Shaping a nanobody against a DUF2007 domain

The target is a DUF2007 domain-containing protein from Bacillota: MNCPECDSNLYDVNHPCPKCGLDLSRSAWVVIATITPPEDAVLESLIQSFGIPVRLIHSVGSVLGLAIGPLGEVKIAVPEQYAARVRQLLAAEAEERS

The starting nanobody, numbered sequentially along its chain, is: QVQLQESGGGLEQPGGSLRLSCATSGVISGIFSVGWYRQAPGKQRELVATFVFYAGPFYADFVEGRFTISRDNAKNTVYLQMNGLRPEDTAVYYCHALVLNPYSSGGDHYWGQGTQVTVSS

Predicted starting complex, target first:
């Protein structure tokens, strides 16, 4: 994954960027959407295309064999410092589709 | 608010065909996905087919090429052409739309009232 600040290709979200020192390993991750497959994969890809780190948080269910609720909801999370930017980008995308 | 109205359900025999329609109205800007779910008695609601922004269409595995989702943007209508119907396709079919909402945690989900599809020998 490339560093979102300096574009280093040695960046790993779990470690400080070796080039610029960006450290997202201690960032809070903010849920910006709770959606379902296949929308989750599309939204993840869209956010990644802006260079923003994204995590999918699956509901593991409370009982063995129960993978997902009725819709199989997935939480989409980004580091807190990018949350406002992501929301603005998603709002702009929604307006362009009208 | 987005409003969804389904039509086209009914009774068919195995191997038959139906075409479902979902008219969308209201504030339709920002629809991220629009498509179809179904719910049979005693089962959970499950995805059938959907269009997702810049991607799609997507189909559940059980569709096995029998159903085709299509869209007429001039009429703001999404269709599900259902061919090769089987008794296990018997369910209430719901139109669903997801609108991204930057001021909420997941956007807004909208559902139609459902249309019954019954496939019986």
């Amino acid at each position: 994954m490339n560093c979102p600040e300096c574009d280093s290709n040695l960046y790993d979200v779990n470690h400080p960027c070796p080039k610029c020192g960006l450290d997202l390993s201690r960032s809070a991750w903010v849920v910006i959407a709770t959606i379902t497959p296949p929308e989750d994969a599309v939204l993840e890809s869209l956010i990644q295309s802006f260079g923003i780190p994204v995590r999918l948080i699956h509901s593991v269910g409370s009982v063995l064999g129960l993978a997902i609720g009725p819709l199989g909801e997935v939480k989409i999370a980004v580091p807190e410092q990018y949350a406002a930017r992501v929301r603005q980008l998603l709002a702009a995308e929604a307006e362009e589709r009208s | 608010q987005v409003q969804l109205q389904e039509s086209g359900g009914g009774l068919e025999q195995p191997g038959g065909s139906l075409r479902l329609s979902c008219a969308t109205s209201g504030v339709i800007s920002g629809i991220f996905s629009v498509g179809w779910y179904r719910q049979a008695p005693g089962k959970q609601r499950e995805l059938v087919a959907t269009f997702v922004f810049y991607a799609g269409p997507f189909y559940a595995d059980f569709v096995e090429g029998r159903f085709t989702i299509s869209r007429d943007n001039a009429k703001n209508t999404v269709y599900l052409q259902m061919n090769g119907l089987r008794p296990e396709d018997t369910a209430v079919y719901y139109c669903h739309a997801l609108v991204l909402n930057p001021y909420s945690s997941g956007g807004d989900h909208y559902w139609g009232q459902g249309t019954q599809v019954t496939v019986s020998s």

All structures and binding effects here are model predictions, and experiments might show otherwise.

Phenylalanine 32 to tyrosine, in CDR1, is set against the starting design, and its predicted binding is inferior. Phe32 rests on the target's Glu39, Val42 and Leu43, whereas the variant has no reliable pose. The added hydroxyl may be hard to accommodate on this largely nonpolar helix face.

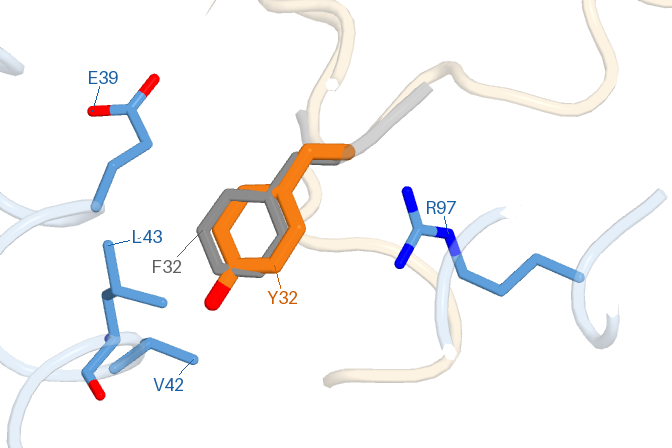
Phenylalanine 32 to tyrosine, overlaid on the earlier pose near target Glu39, Val42 and Leu43, with the old side chain gray, the new orange and target residues blue. In every panel, a dashed line is a polar contact in that particular model; only those that persist from model to model count as bonds in the text.

The predicted call for phenylalanine 32 to arginine is a loss. Arginine could in principle pair with the target's Glu39, but no dependable pose emerges. Both substitutions suggest that this position prefers a wholly nonpolar side chain.

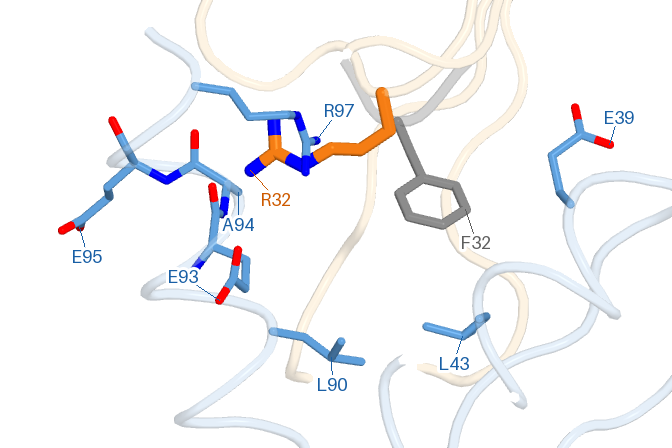
Phenylalanine 32 to arginine, overlaid on the earlier pose near target Glu39, Leu43 and Glu93.

A design combining tyrosine 54 to glutamine in CDR2 with leucine 100 to phenylalanine in CDR3 is predicted to bind more strongly than the start, and becomes the current lead. Tyr54 only grazes the target's Glu96, while Gln54 hydrogen-bonds to its Arg97. Leu100 packs against target Leu43 alone, while the larger Phe100 also reaches Ala33 and Leu90, spanning a nonpolar patch between strand and helices. The pose shifts too, and neither mutation can take sole credit.

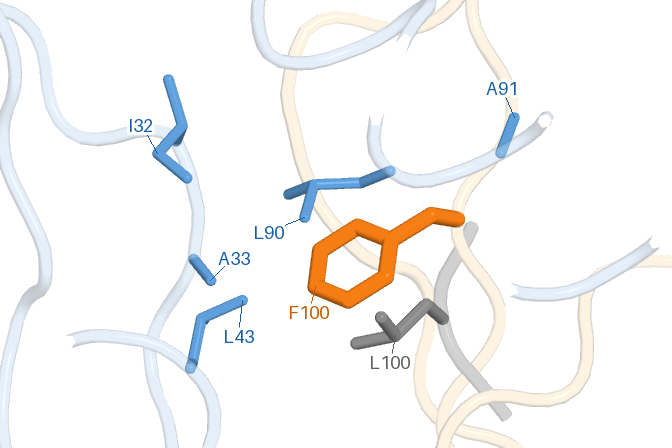
Leucine 100 to phenylalanine, with target Ala33, Leu43 and Leu90.

The binder bearing glycine 30 to leucine, serine 33 to arginine and serine 105 to glutamate is predicted to fall far short of the current lead. In the lead, Gly30 skims the target's Ala91, Ala94 and Glu95, Ser33 hydrogen-bonds to its Glu39, and Ser105 makes a backbone hydrogen bond with its Arg87. The variant cannot be placed with confidence. Three larger side chains may crowd the interface, but their effects cannot be separated.

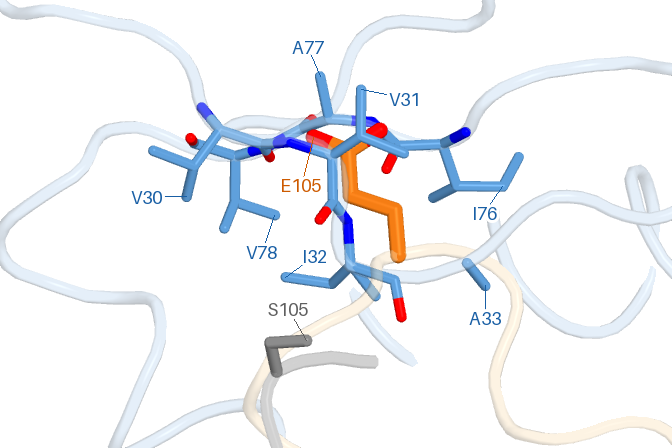
Serine 105 to glutamate, overlaid on the earlier pose near target Val31, Ile32 and Ala33.

Glycine 106 to glutamate, in CDR3, is compared with the current lead and its computed binding is superior, so it is carried forward. Gly106 scarcely meets the target. Glu106 lies along the target's Val31 and Ile32 and hydrogen-bonds to Thr34, so its length probably supplies both packing and a polar anchor on the strand. The binder's framework also gains contacts, Gln44 and Arg45 with target Ala67, and Trp111 with target Leu66.

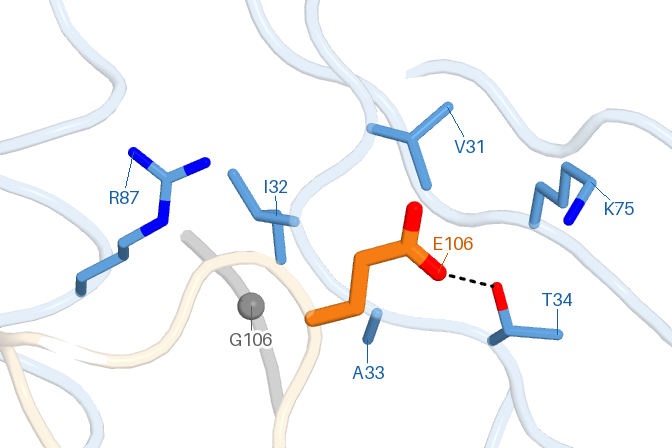
Glycine 106 to glutamate, with target Val31, Ile32 and Thr34.

For threonine 50 to serine, in CDR2, the predicted call is essentially no change, and the current lead stays. Without the methyl group, packing against the target's Pro38 fades to a light touch. The framework contacts with target Leu66 and Ala67 also disappear, which suggests that they count for little.

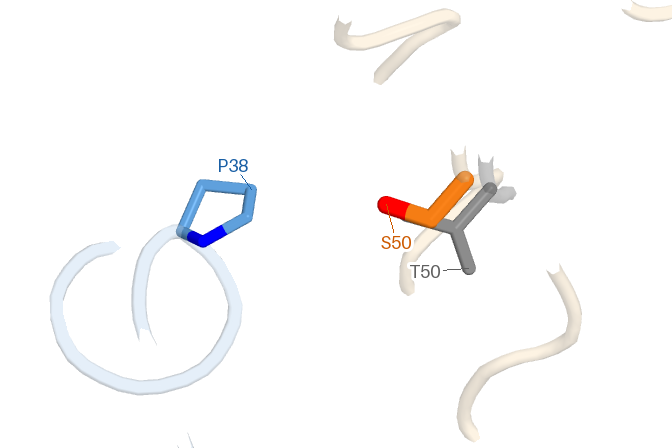
Threonine 50 to serine, with target Pro38.

Phenylalanine 58 to tyrosine in CDR2 and histidine 109 to threonine in CDR3 together give a much weaker predicted binder, with no trustworthy pose. In the current lead, Phe58 covers the target's Pro38 and Val42, while His109 hydrogen-bonds to the backbone of its Thr34 and rests on Leu64. A hydroxyl may suit the first site poorly, or threonine may be too short for the second.

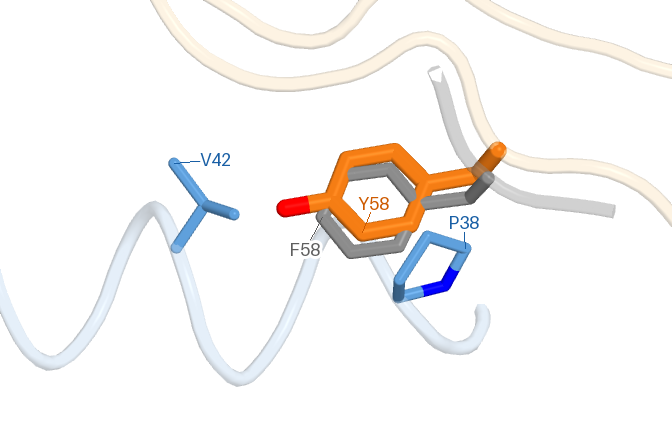
Phenylalanine 58 to tyrosine, with target Pro38 and Val42.

The design carrying proline 102 to glycine and glutamate 106 to phenylalanine, both in CDR3, underperforms the current lead in the prediction. Pro102 packs against the target's Gln88, which glycine only brushes. Phe106 still meets target Ile32 but gives up Val31 and the hydrogen bond to Thr34. Either loss could matter, as could a more flexible loop.

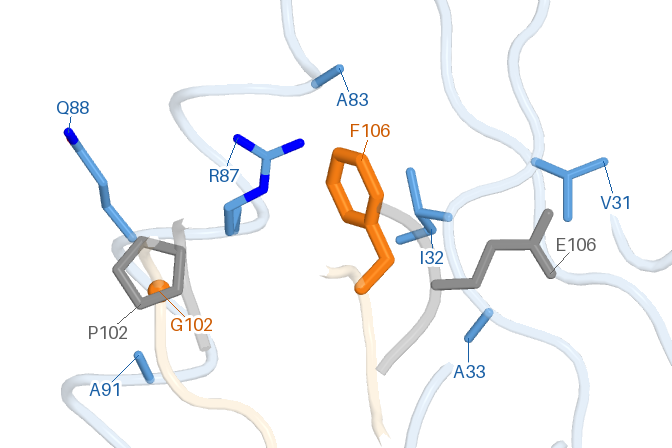
Glutamate 106 to phenylalanine and proline 102 to glycine, with target Ile32, Arg87 and Gln88.

Set against the current lead, phenylalanine 58 to methionine shows inferior modelled binding. Methionine covers the same target residues, Pro38 and Val42, and contacts elsewhere are both gained and lost, so they offer no clear explanation. A flat, rigid ring may simply fit against proline better than a flexible chain.

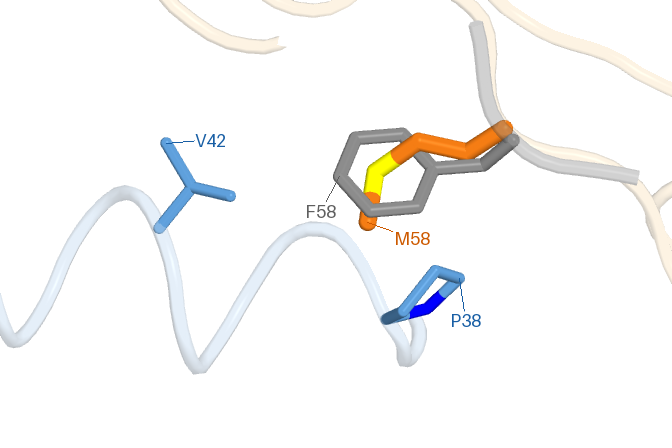
Phenylalanine 58 to methionine, with target Pro38 and Val42.

The predicted call for phenylalanine 100 to aspartate is a large loss. No credible pose remains once the ring lying against the target's Ala33, Leu43 and Leu90 is gone. A short carboxylate would probably leave this patch unfilled and be costly to strip of water.

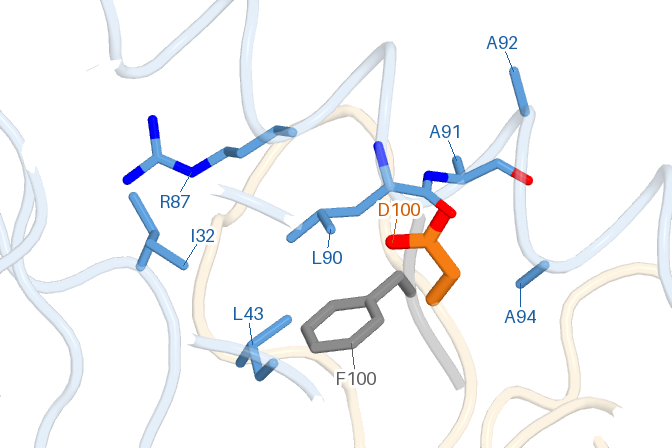
Phenylalanine 100 to aspartate, overlaid on the earlier pose near target Leu43, Leu90 and Ala91.

Built from the current lead, the design with leucine 98 to methionine and phenylalanine 100 to threonine is expected to bind far more weakly, and its pose is uncertain. Leu98, in CDR3, only just reaches the target's Ile35 and Glu39 in the lead. Losing the well-packed Phe100 is the likelier cause, though the two mutations are not separated.

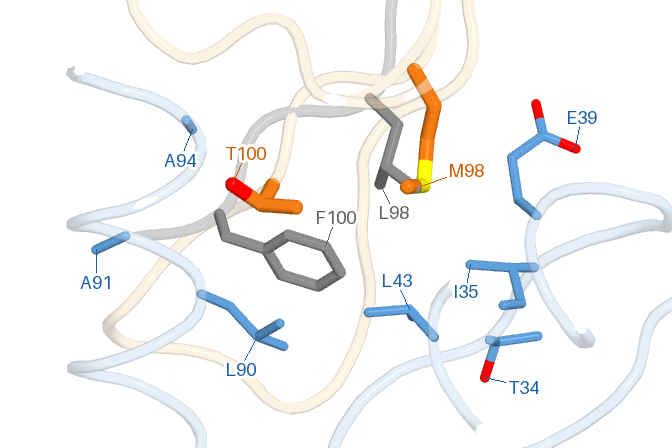
Phenylalanine 100 to threonine and leucine 98 to methionine, with target Ile35, Glu39, Leu43 and Leu90.

The binder bearing histidine 109 to tyrosine is computed to perform far below the current lead. Tyrosine keeps the hydrogen bond to the backbone of target Thr34 and packs against Ile35 instead of Leu64, while the framework loses contacts with target Leu66 and Ala67. These modest changes do not explain so large a drop.

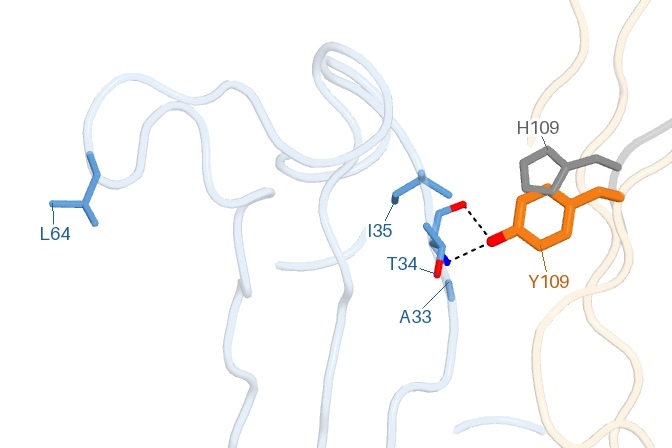
Histidine 109 to tyrosine, with target Thr34, Ile35 and Leu64.

Phenylalanine 58 to leucine with phenylalanine 100 to leucine gives predicted binding far inferior to the current lead's, and no reliable pose. Leucine is still nonpolar, but it probably covers less of the target, whether at Pro38 and Val42 or at Ala33, Leu43 and Leu90. Each mutation's share is unknown.

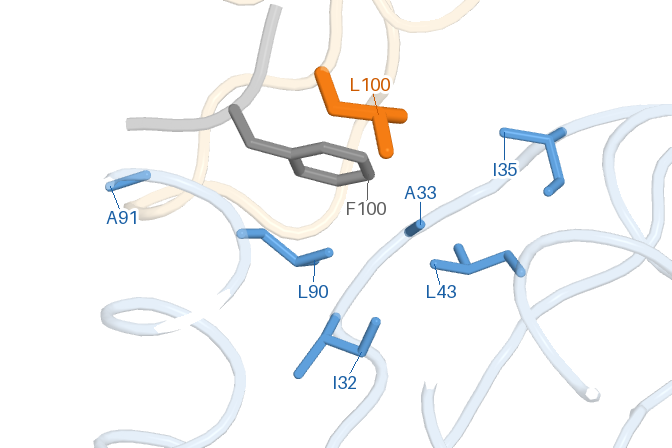
Phenylalanine 100 to leucine, with target Ala33, Leu43 and Leu90.

For glutamate 106 to serine, the modelled call is a loss. Serine merely grazes the target's Ile32, Ala33 and Arg87, giving up the packing on Val31 and the hydrogen bond to Thr34. A polar group apparently needs enough reach to be useful here.

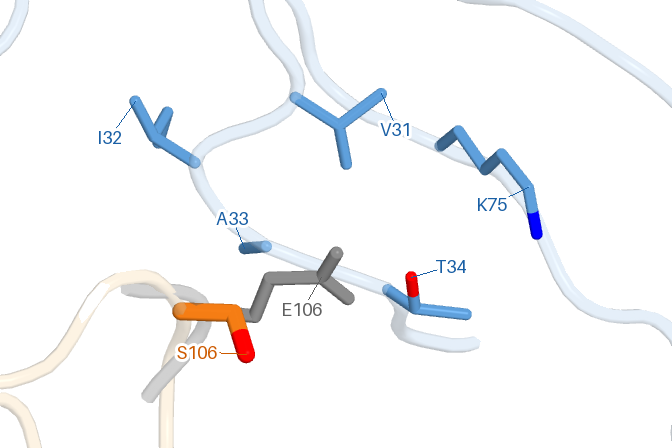
Glutamate 106 to serine, with target Val31, Ile32 and Thr34.

Leucine 98 to valine, phenylalanine 100 to leucine and glutamate 106 to aspartate together make a much weaker predicted binder than the current lead. Val98 remains marginal beside the target's Glu39, and Leu100 retains only target Leu43. Asp106 keeps the charge but, one carbon shorter, hardly reaches target Thr34. The shortened side chains plausibly add up to a looser fit.

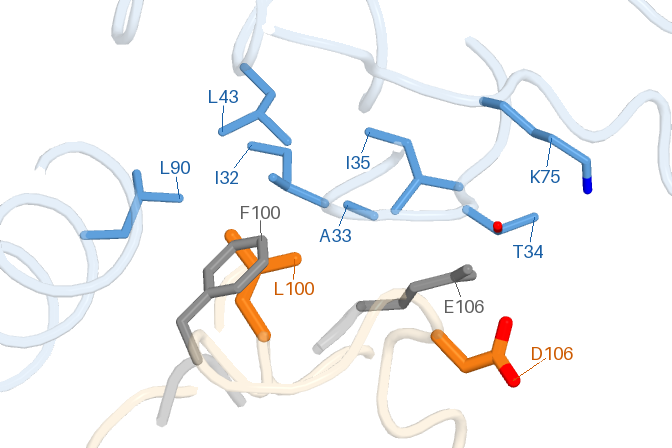
Phenylalanine 100 to leucine and glutamate 106 to aspartate, with target Ala33, Thr34, Leu43 and Leu90.

The design bearing valine 52 to isoleucine in CDR2, glutamine 54 to tyrosine and leucine 98 to threonine is predicted to outperform the current lead, and replaces it. Ile52 adds the target's Pro38 to valine's contacts with Glu39 and Val42. The restored Tyr54 trades glutamine's contact with target Arg97 for packing on Val42, Leu46 and Glu93, the last two previously met by the binder's Phe53. Thr98 hydrogen-bonds to target Glu39, which leucine cannot do. Elsewhere, binder Asp108 forms a salt bridge with target Arg87, and binder Arg71 hydrogen-bonds to the backbone of target Arg97. The gain belongs to the three mutations as a set.

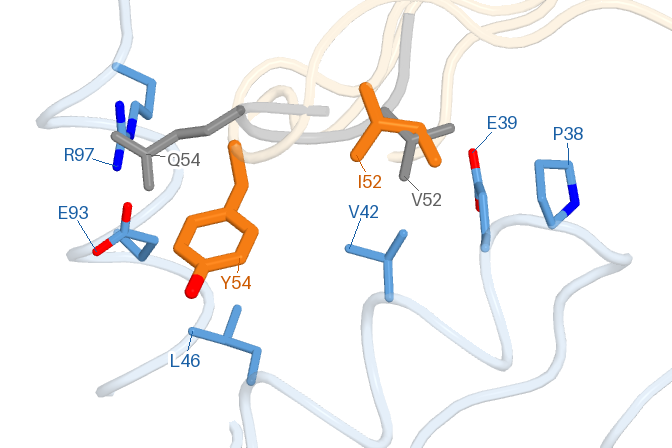
Valine 52 to isoleucine and glutamine 54 to tyrosine, with target Pro38, Val42, Leu46 and Glu93.

This design is the best overall, predicted to bind far better than the start, with moderate confidence in its interface. It differs from the start at Ile52, Thr98, Phe100 and Glu106, and its sequence is: QVQLQESGGGLEQPGGSLRLSCATSGVISGIFSVGWYRQAPGKQRELVATFIFYAGPFYADFVEGRFTISRDNAKNTVYLQMNGLRPEDTAVYYCHATVFNPYSSEGDHYWGQGTQVTVSS

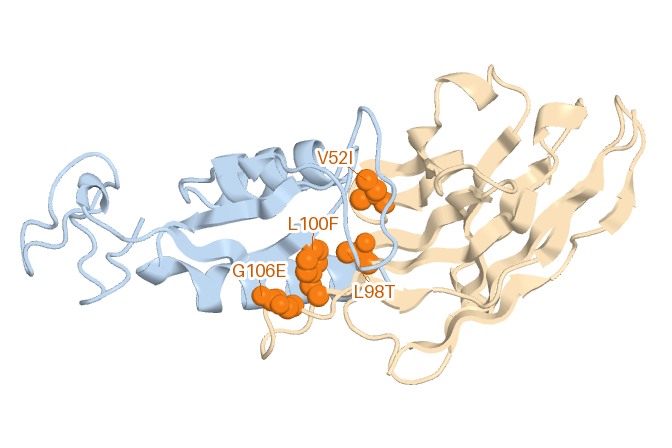
The final complex, with the target pale blue, the binder pale orange and side chains that differ from the start as orange spheres.

The predictions favor a binder that covers this target's nonpolar surface with large side chains: Phe100 against target Ala33, Leu43 and Leu90, Phe58 against Pro38 and Val42, and Phe32 against Leu43. Binder Ile52 and Tyr54 extend that coverage, though they are assessed only alongside Thr98.

Around this core, the favored design offers small hydroxyl side chains, Ser33 and Thr98, to target Glu39, Asp108 to target Arg87, and His109 to the backbone of target Thr34. Glutamate is preferred to glycine or serine at binder position 106, although its strand contacts are not evident in the final model. Position 50 accepts threonine or serine. The predictions argue against polar or charged groups at 32, smaller or charged residues at 100, methionine at 58 and tyrosine at 109.